The starting design was a 64-residue minibinder directed against a bacterial DUF1905 domain-containing protein.

Target sequence: MTALGGGGRPKVVVTVNGFEWRGSIAKMGGAYWLGVSAERRTAAGITAGETYDVDVVLDTAVREVEVPEDLAAALKAEPAAEEFWNSMSYSNKSWHALQITGAKTEETRARRIAKSVSMLREGKAR

Starting binder sequence: QEYLFLPIEEPEESEDGMRGTVRVYTFEELERLAERESESFRRAERRFIREMEDEGEFPAFLRQ

This is the structural model for those sequences.
């Protein structure tokens, strides 16, 4: 198994020529292979015979963390915490959002938001 | 369907993914590669395409 995923065909977000898409890569014959559909080649302006840089990132289905509106407001109120939030990895952002959205009461939710902002103010990811 | 499979050259793996380069082959180059590729490679390619279709891995939309 590779660092890129389980099952040998991880779901990924691929960036080539400034275009992002969700796809998959495959390991075959000791090399990684990228599949590019005709639609993507046309949309990205990819030219045959050329070489492109490629970035491949694991697609965790919630790549852009949906920030709860009340958490977003709390971060806006504390610039140091917001700055640290913006620097955090997807995994760490997701952990905080899930803790907050998983709260069953408004009181618990508010407490978790306050805790998250306090941690971020101190530069603690989790 | 109409996929080009491109090897990622000089891959540099990390916890979250990899970086590298791809050369986009011309149609003529692909035909030459297909003529010389082993049956095992072609079988793996067909399996990979089928699995992508089954998992709904078409397409990610471009952000500009």
């Amino acid at each position: 198994m590779t660092a890129l995923g389980g099952g040998g065909r991880p779901k990924v977000v691929v960036t080539v020529n400034g275009f992002e898409w969700r796809g998959s890569i495959a390991k075959m014959g000791g090399a990684y292979w990228l599949g590019v559909s005709a639609e993507r080649r046309t949309a990205a302006g990819i030219t045959a015979g050329e070489t492109y840089d490629v970035d491949v990132v694991l697609d965790t289905a919630v790549r852009e963390v949906e920030v709860p509106e009340d958490l977003a407001a709390a971060l806006k109120a504390e610039p140091a915490a917001e700055e640290f939030w913006n620097s955090m990895s997807y995994s760490n952002k997701s952990w905080h959002a899930l803790q907050i959205t998983g709260a069953k009461t408004e009181e618990t939710r508010a407490r978790r938001i306050a805790k998250s902002v306090s941690m971020l103010r101190e530069g603690k990811a989790r | 369907q109409e996929y080009l499979f491109l090897p990622i050259e000089e891959p540099e793996e990390s916890e979250d993914g990899m970086r590298g380069t791809v050369r986009v082959y011309t149609f003529e180059e692909l035909e030459r590669l297909a003529e010389r590729e082993s049956e095992s490679f072609r079988r793996a390619e067909r399996r990979f395409i089928r699995e992508m279709e089954d998992e709904g891995e078409f397409p990610a939309f471009l952000r500009q």

The structures and binding changes described here were predicted by a computational model, and none was measured.

Two binder strands paired with the target through backbone hydrogen bonds. The first, through Leu4, Leu6 and Ile8, ran along target Val36, Leu34 and Tyr32. The third, from Met18 to Ala24's position (then valine), followed the target from Val56 to Gly49. The binder's second helix lay against target Arg9, Met28 and Trp33.

## Trial 1: positions 19 and 52

Histidine was put in place of binder Arg19, which formed a salt bridge with target Asp55, and leucine in place of Met52, which grazed target Ser24. Carrying both swaps, the binder formed a predicted interaction that roughly matched that of the running best, then the starting design. His19 hydrogen-bonded to Asp55, perhaps compensating for the salt bridge, and Leu52 stayed peripheral. Neither swap was kept.

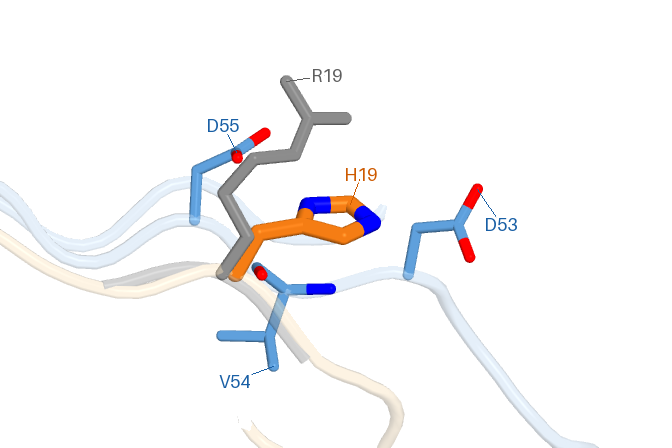
Histidine in place of Arg19 near target Asp53, Val54 and Asp55, with the old side chain gray, the new one orange and target residues blue. Throughout, dashed lines are the polar contacts of just the one model drawn; the text follows the consensus of the predictions, so the two can differ.

## Trial 2: positions 5 and 51

Glutamate went in place of binder Phe5, which rested on target Trp33 and Gly35, and isoleucine in place of Glu51, the salt-bridge partner of target Arg9. The variant's affinity was estimated to be lower than that of the running best. It could not be placed reliably on the target and was dropped. Losing either the aromatic packing or the charge pair could have been responsible.

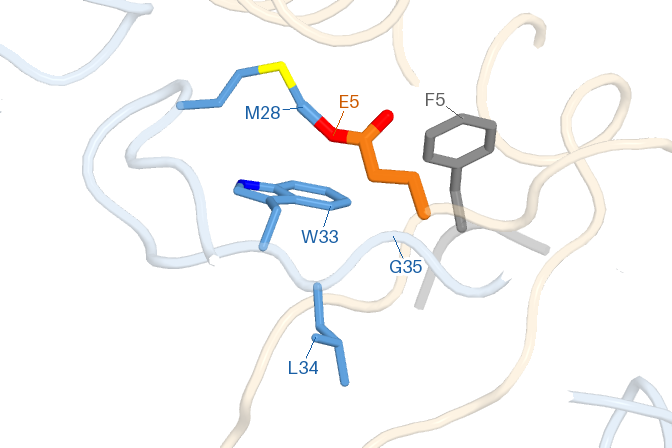
Glutamate in place of Phe5, with target Met28, Trp33, Leu34 and Gly35.

## Trial 3: positions 20 and 61

Tyrosine was put in place of binder Gly20, whose backbone paired with target Val54, and asparagine in place of Phe61, which had no lasting target contact. The result was a predicted affinity loss, and both were discarded. No dependable binding geometry emerged. A bulky ring may have crowded the paired strands, although the swaps were not separated.

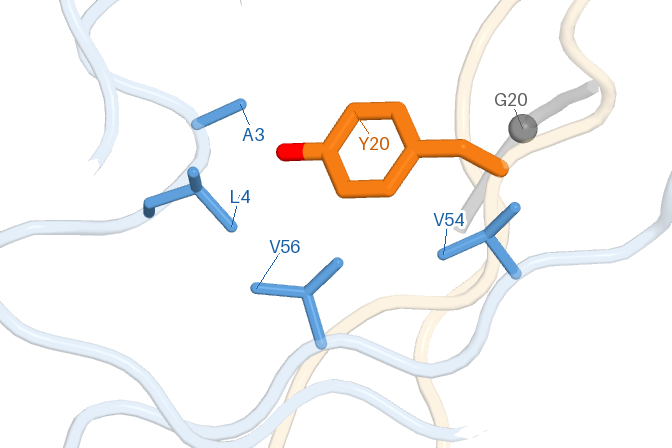
Tyrosine in place of Gly20, with target Ala3, Leu4, Val54 and Val56.

## Trial 4: position 15

Lysine went in place of binder Glu15, a loop residue that brushed target Ala3 and Leu58. The modelled interaction was about as strong as that of the running best, which was retained. Lys15 also made only glancing contacts, so charge probably mattered little here.

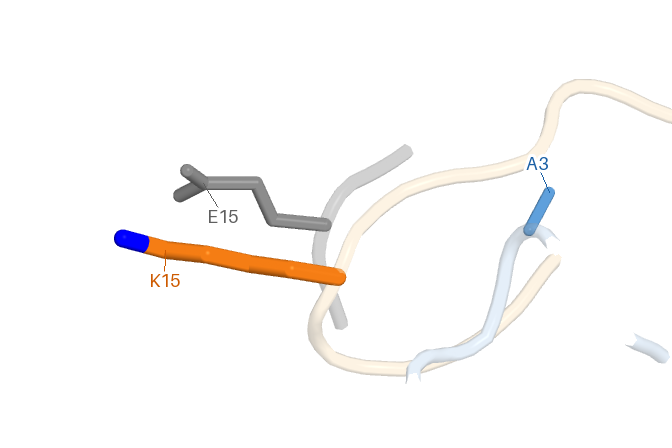
Lysine in place of Glu15 beside target Ala3.

## Trial 5: positions 8 and 55

Methionine was put in place of binder Ile8, which paired with target Tyr32 and packed against it and Leu34. Lysine went in place of Glu55, at the fringe of target Lys11. Affinity was estimated to be lower than that of the running best, and the variant was set aside. Its placement was uncertain. Losing a β-branched side chain, which suits strands, may have loosened the pairing, but the lysine's share was unknown.

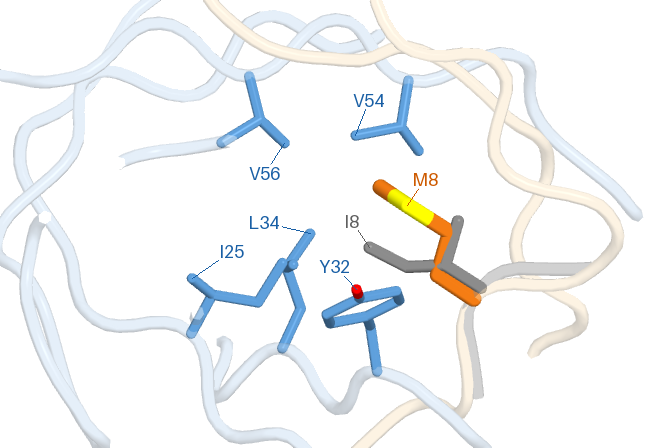
Methionine in place of Ile8, with target Ile25, Tyr32, Leu34, Val54 and Val56.

## Trial 6: position 62

Glutamate went in place of binder Leu62, which had no consistent contact with the target. The swap gave approximate parity in predicted affinity and was not kept. Glu62 likewise stayed clear of the target, suggesting that this tail position contributed little.

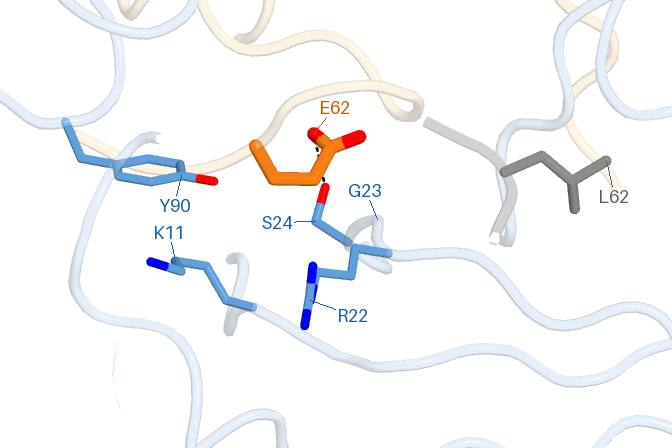
Glutamate in place of Leu62, with the old binder overlaid on the new pose and target Lys11, Arg22, Gly23, Ser24 and Tyr90 drawn.

## Trial 7: positions 22 and 30

Alanine was put in place of binder Val22, whose backbone bonded to target Tyr52, and phenylalanine in place of Leu30, which did not engage the target. Carrying both, the binder formed a stronger predicted interaction than the running best did, and took its place.

Ala22 preserved the backbone bond. Phe30 reached from the first helix to target Met28 and Trp33, and binder Leu33 also settled against Trp33. The larger ring plausibly extended a hydrophobic cluster, though the smaller residue at 22 may also have helped.

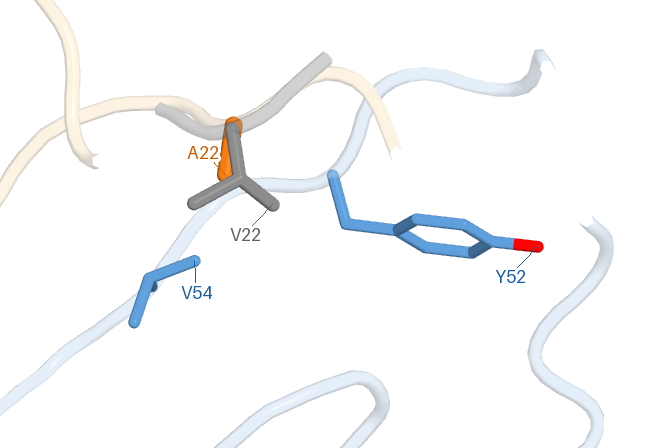
Alanine in place of Val22 near target Tyr52 and Val54, with the old binder overlaid on the new pose.

## Trial 8: positions 6 and 13

Glutamine went in place of binder Leu6, which paired with target Leu34 and packed against Val36, and alanine in place of Glu13, which lay against target Tyr32. The variant's estimated affinity was lower than that of the running best, so it was dropped. Gln6 lost the backbone bond and only skimmed Tyr32 and Trp33, while Ala13 lost contact. A polar amide probably suited the nonpolar site poorly, but either swap could have contributed.

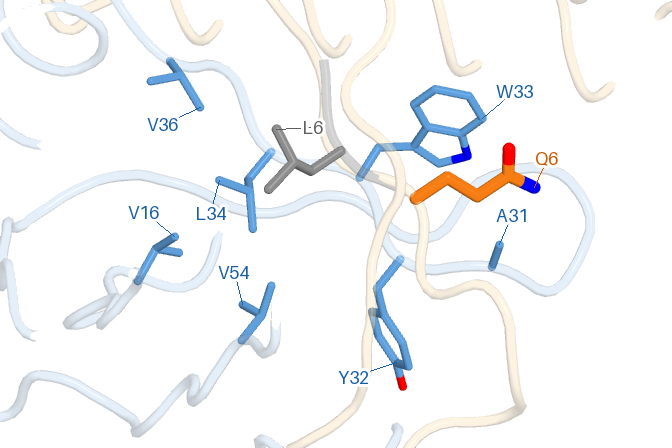
Glutamine in place of Leu6, with target residues including Tyr32, Trp33, Leu34 and Val36.

## Trial 9: position 22

Tyrosine was put in place of binder Ala22, the backbone partner of target Tyr52. This gave a predicted affinity loss and was rejected. The complex could no longer be modelled with confidence. Since valine and alanine had both fitted, the ring was probably too large for the space.

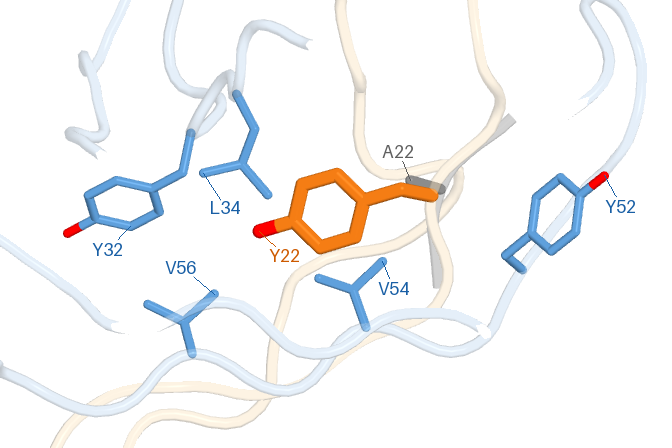
Tyrosine in place of Ala22, overlaid on the earlier design's pose, with target Tyr32, Leu34, Tyr52, Val54 and Val56.

## Trial 10: positions 24 and 55

Alanine went in place of binder Val24, which packed against target Ile46, Thr47, Ala48 and Tyr52 and made backbone bonds to Gly49 and Glu50. Arginine went in place of Glu55, by then salt-bridged to target Lys11. The computed interaction was stronger than that of the running best, and both swaps were carried forward.

Ala24 kept the backbone bonds but gave up the packing, while binder Leu4 gained contact with Ile46 and Ala48. Arg55 hydrogen-bonded to the backbone of target Arg9 and lay along Lys11 despite their like charges. Room for Leu4, the arginine's long reach, or both may have explained the gain.

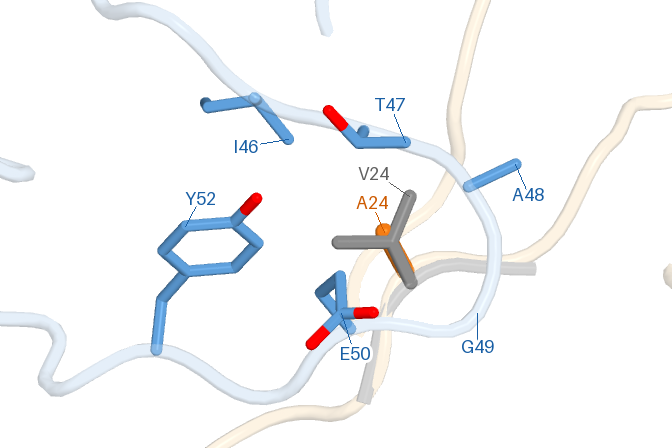
Alanine in place of Val24 near target Ile46 through Glu50 and Tyr52, with the old binder overlaid on the new pose.

## Trial 11: positions 16 and 18

Asparagine was put in place of binder Asp16, which paired with target Leu58, touched Ala61 and formed a salt bridge with Arg63. Arginine went in place of Met18, which packed against target Met1, Tyr32 and Val56. Affinity was estimated to be close to that of the running best, and neither swap was kept. Asn16 rested only on target Val57, and Arg18 retained just its backbone bond to Val56. New contacts from binder Gln1 and Glu57 may have offset the losses.

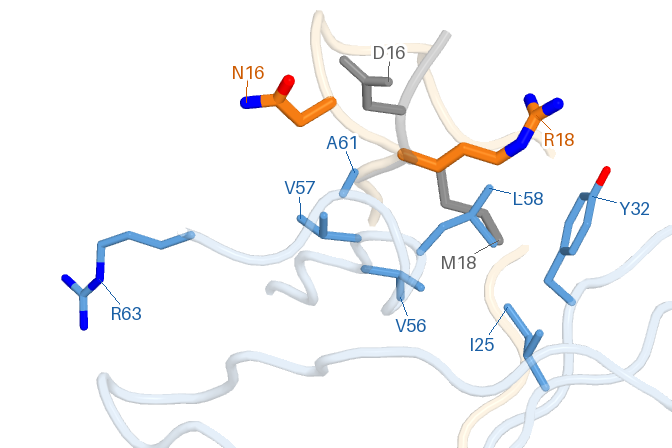
Arginine in place of Met18 and asparagine in place of Asp16, with target residues including Tyr32, Val56, Val57, Leu58 and Arg63.

## Trial 12: positions 24 and 55

Glutamate went in place of binder Ala24, backbone-bonded to target Gly49 and Glu50, and isoleucine in place of Arg55, which engaged target Arg9 and Lys11. The pair produced a predicted affinity loss and was discarded. Glu24 formed a salt bridge with target Arg41 and bonded to Ala48, but its strand pairing disappeared, as did the packing of binder Leu4 on Ile46 and Ala48. Ile55 made no lasting contact. The new salt bridge apparently could not repay these losses.

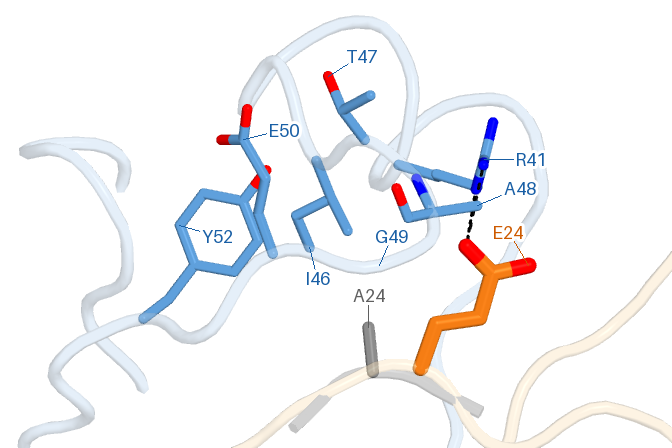
Glutamate in place of Ala24, with target Arg41, Ile46 through Glu50, and Tyr52.

## Trial 13: position 21

Proline was put in place of binder Thr21, which leaned on target Asp53. The modelled interaction roughly matched that of the running best, which stood. Pro21 only grazed target Thr51, Tyr52 and Asp53. It was perhaps tolerated because the backbone bonds to the target came from the flanking residues.

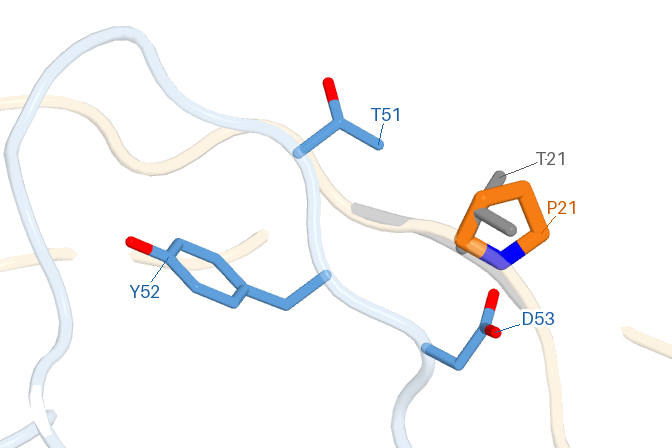
Proline in place of Thr21 near target Thr51, Tyr52 and Asp53, with the old binder overlaid on the new pose.

## Trial 14: position 7

Methionine went in place of binder Pro7, which sat against target Trp33. The variant's affinity was estimated to be far higher than that of the running best, which it replaced.

Met7 covered both Trp33 and Ala31. Binder Leu6 gained packing on target Leu34, and Glu13 regained its hydrogen bond and packing with Tyr32, although Ile8 lost touch with Leu34. The long nonpolar side chain probably fitted this surface better, and removing proline may have let the strand settle.

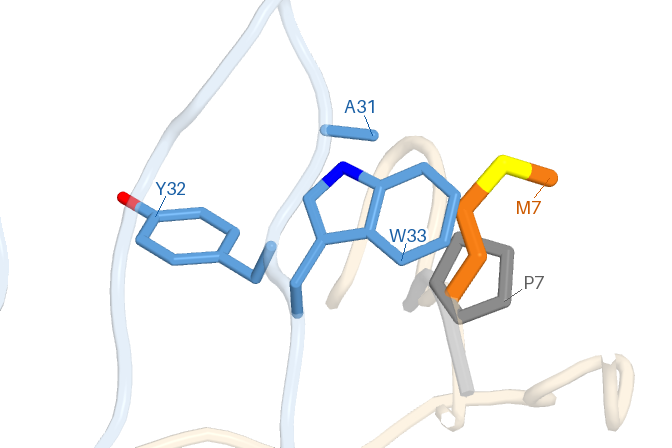
Methionine in place of Pro7, with target Ala31, Tyr32 and Trp33.

## Trial 15: positions 21 and 52

Proline was put in place of binder Thr21, now only skimming target Thr51 through Asp53, and asparagine in place of Met52, which brushed target Ser24 and Gly35. A predicted affinity loss followed, and neither was kept. Pro21 made the same faint contacts, Asn52 made none, and binder Glu13 lost its packing on Tyr32. Proline alone had been neutral in an earlier background, which pointed tentatively to asparagine, a poor helix former.

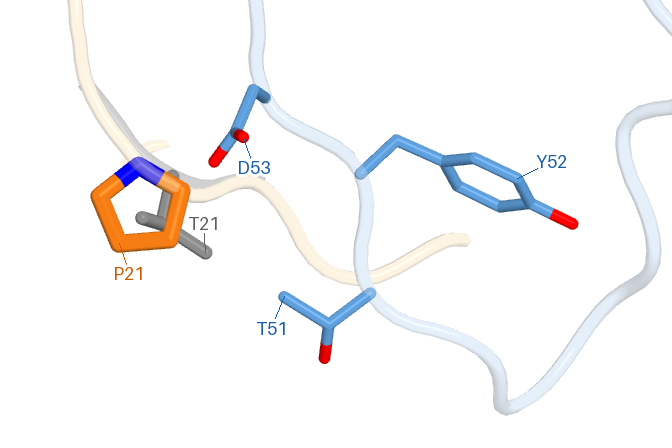
Proline in place of Thr21, with target Thr51, Tyr52 and Asp53.

## Trial 16: positions 3 and 35

Methionine went in place of binder Tyr3, which lay over target Gly35, Val36 and Ser37, and arginine in place of Glu35, which had no persistent target contact. The predicted interaction was about equal to that of the running best, so the swaps were not adopted. Met3 covered the same residues, suggesting that a ring was unnecessary, and Arg35 stayed off the interface.

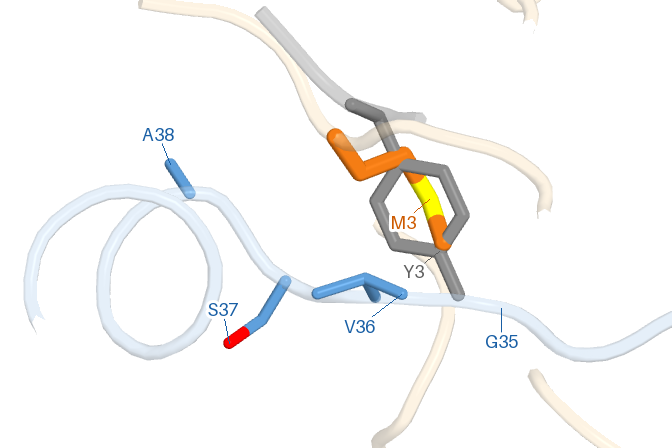
Methionine in place of Tyr3, with target Gly35, Val36, Ser37 and Ala38.

## Trial 17: positions 7 and 57

Glutamate was put in place of binder Met7, which covered target Ala31 and Trp33. Arginine went in place of Glu57, which formed a salt bridge with target Lys11, touched Gly23 and hydrogen-bonded to Ser24. Estimated affinity was lower than that of the running best, and the variant was dropped. Glu7 kept the packing but brought a charge to a nonpolar surface. Arg57 lost contact, plausibly repelled by Lys11. Either change could have caused the decline.

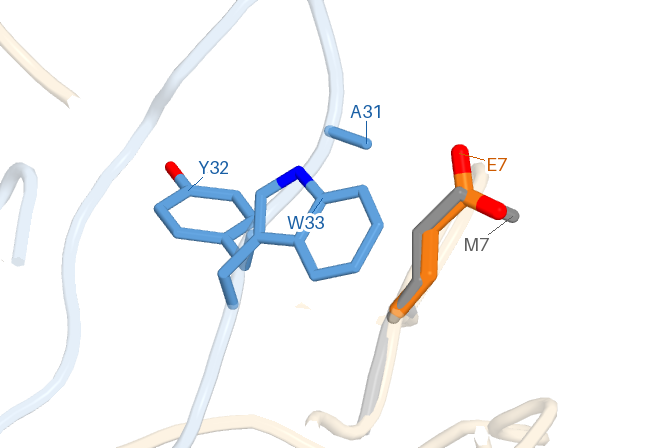
Glutamate in place of Met7, with target Ala31, Tyr32 and Trp33.

## The resulting design

The best design overall came from trial 14 and carried Met7, Ala22, Ala24, Phe30 and Arg55. Its interface was modelled confidently, and its predicted binding was far stronger than that of the starting design.

Final binder sequence: QEYLFLMIEEPEESEDGMRGTARAYTFEEFERLAERESESFRRAERRFIREMEDRGEFPAFLRQ

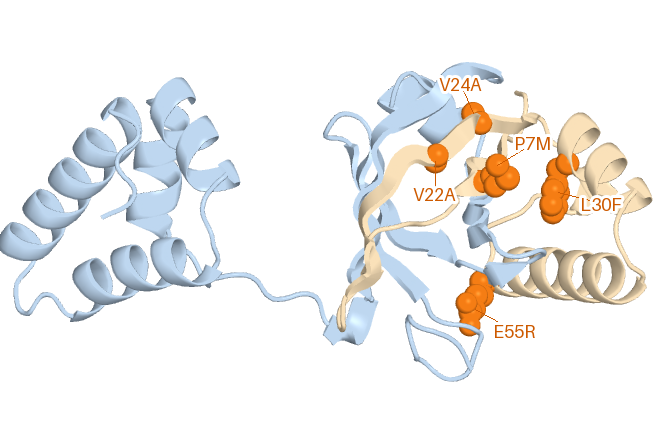
The whole final complex, with the target pale blue, the binder pale orange and side chains that differ from the start as orange spheres.

The predictions favored a binder that paired with both target strands, through positions 4, 6 and 8 on one side and 18, 20, 22 and 24 on the other. Nonpolar side chains suited 4, 6 and 8, and small ones suited 20, 22 and 24. They also favored hydrophobic cover for target Trp33, Ala31 and Met28, supplied by binder Phe5, Met7, Phe30, Leu33 and Phe48, with Met7 the only improvement traced to a single swap. Around target Arg9, Lys11 and Ser24, the preferred design had glutamates at 51 and 57 and a long hydrogen-bond donor at 55.

The predictions argued most directly against a bulky ring at 22. Less certainly, because these swaps came in pairs, they disfavored a ring at 20, polar or charged residues at 5, 6, 7 and 24, and removal of the acids at 51 and 57.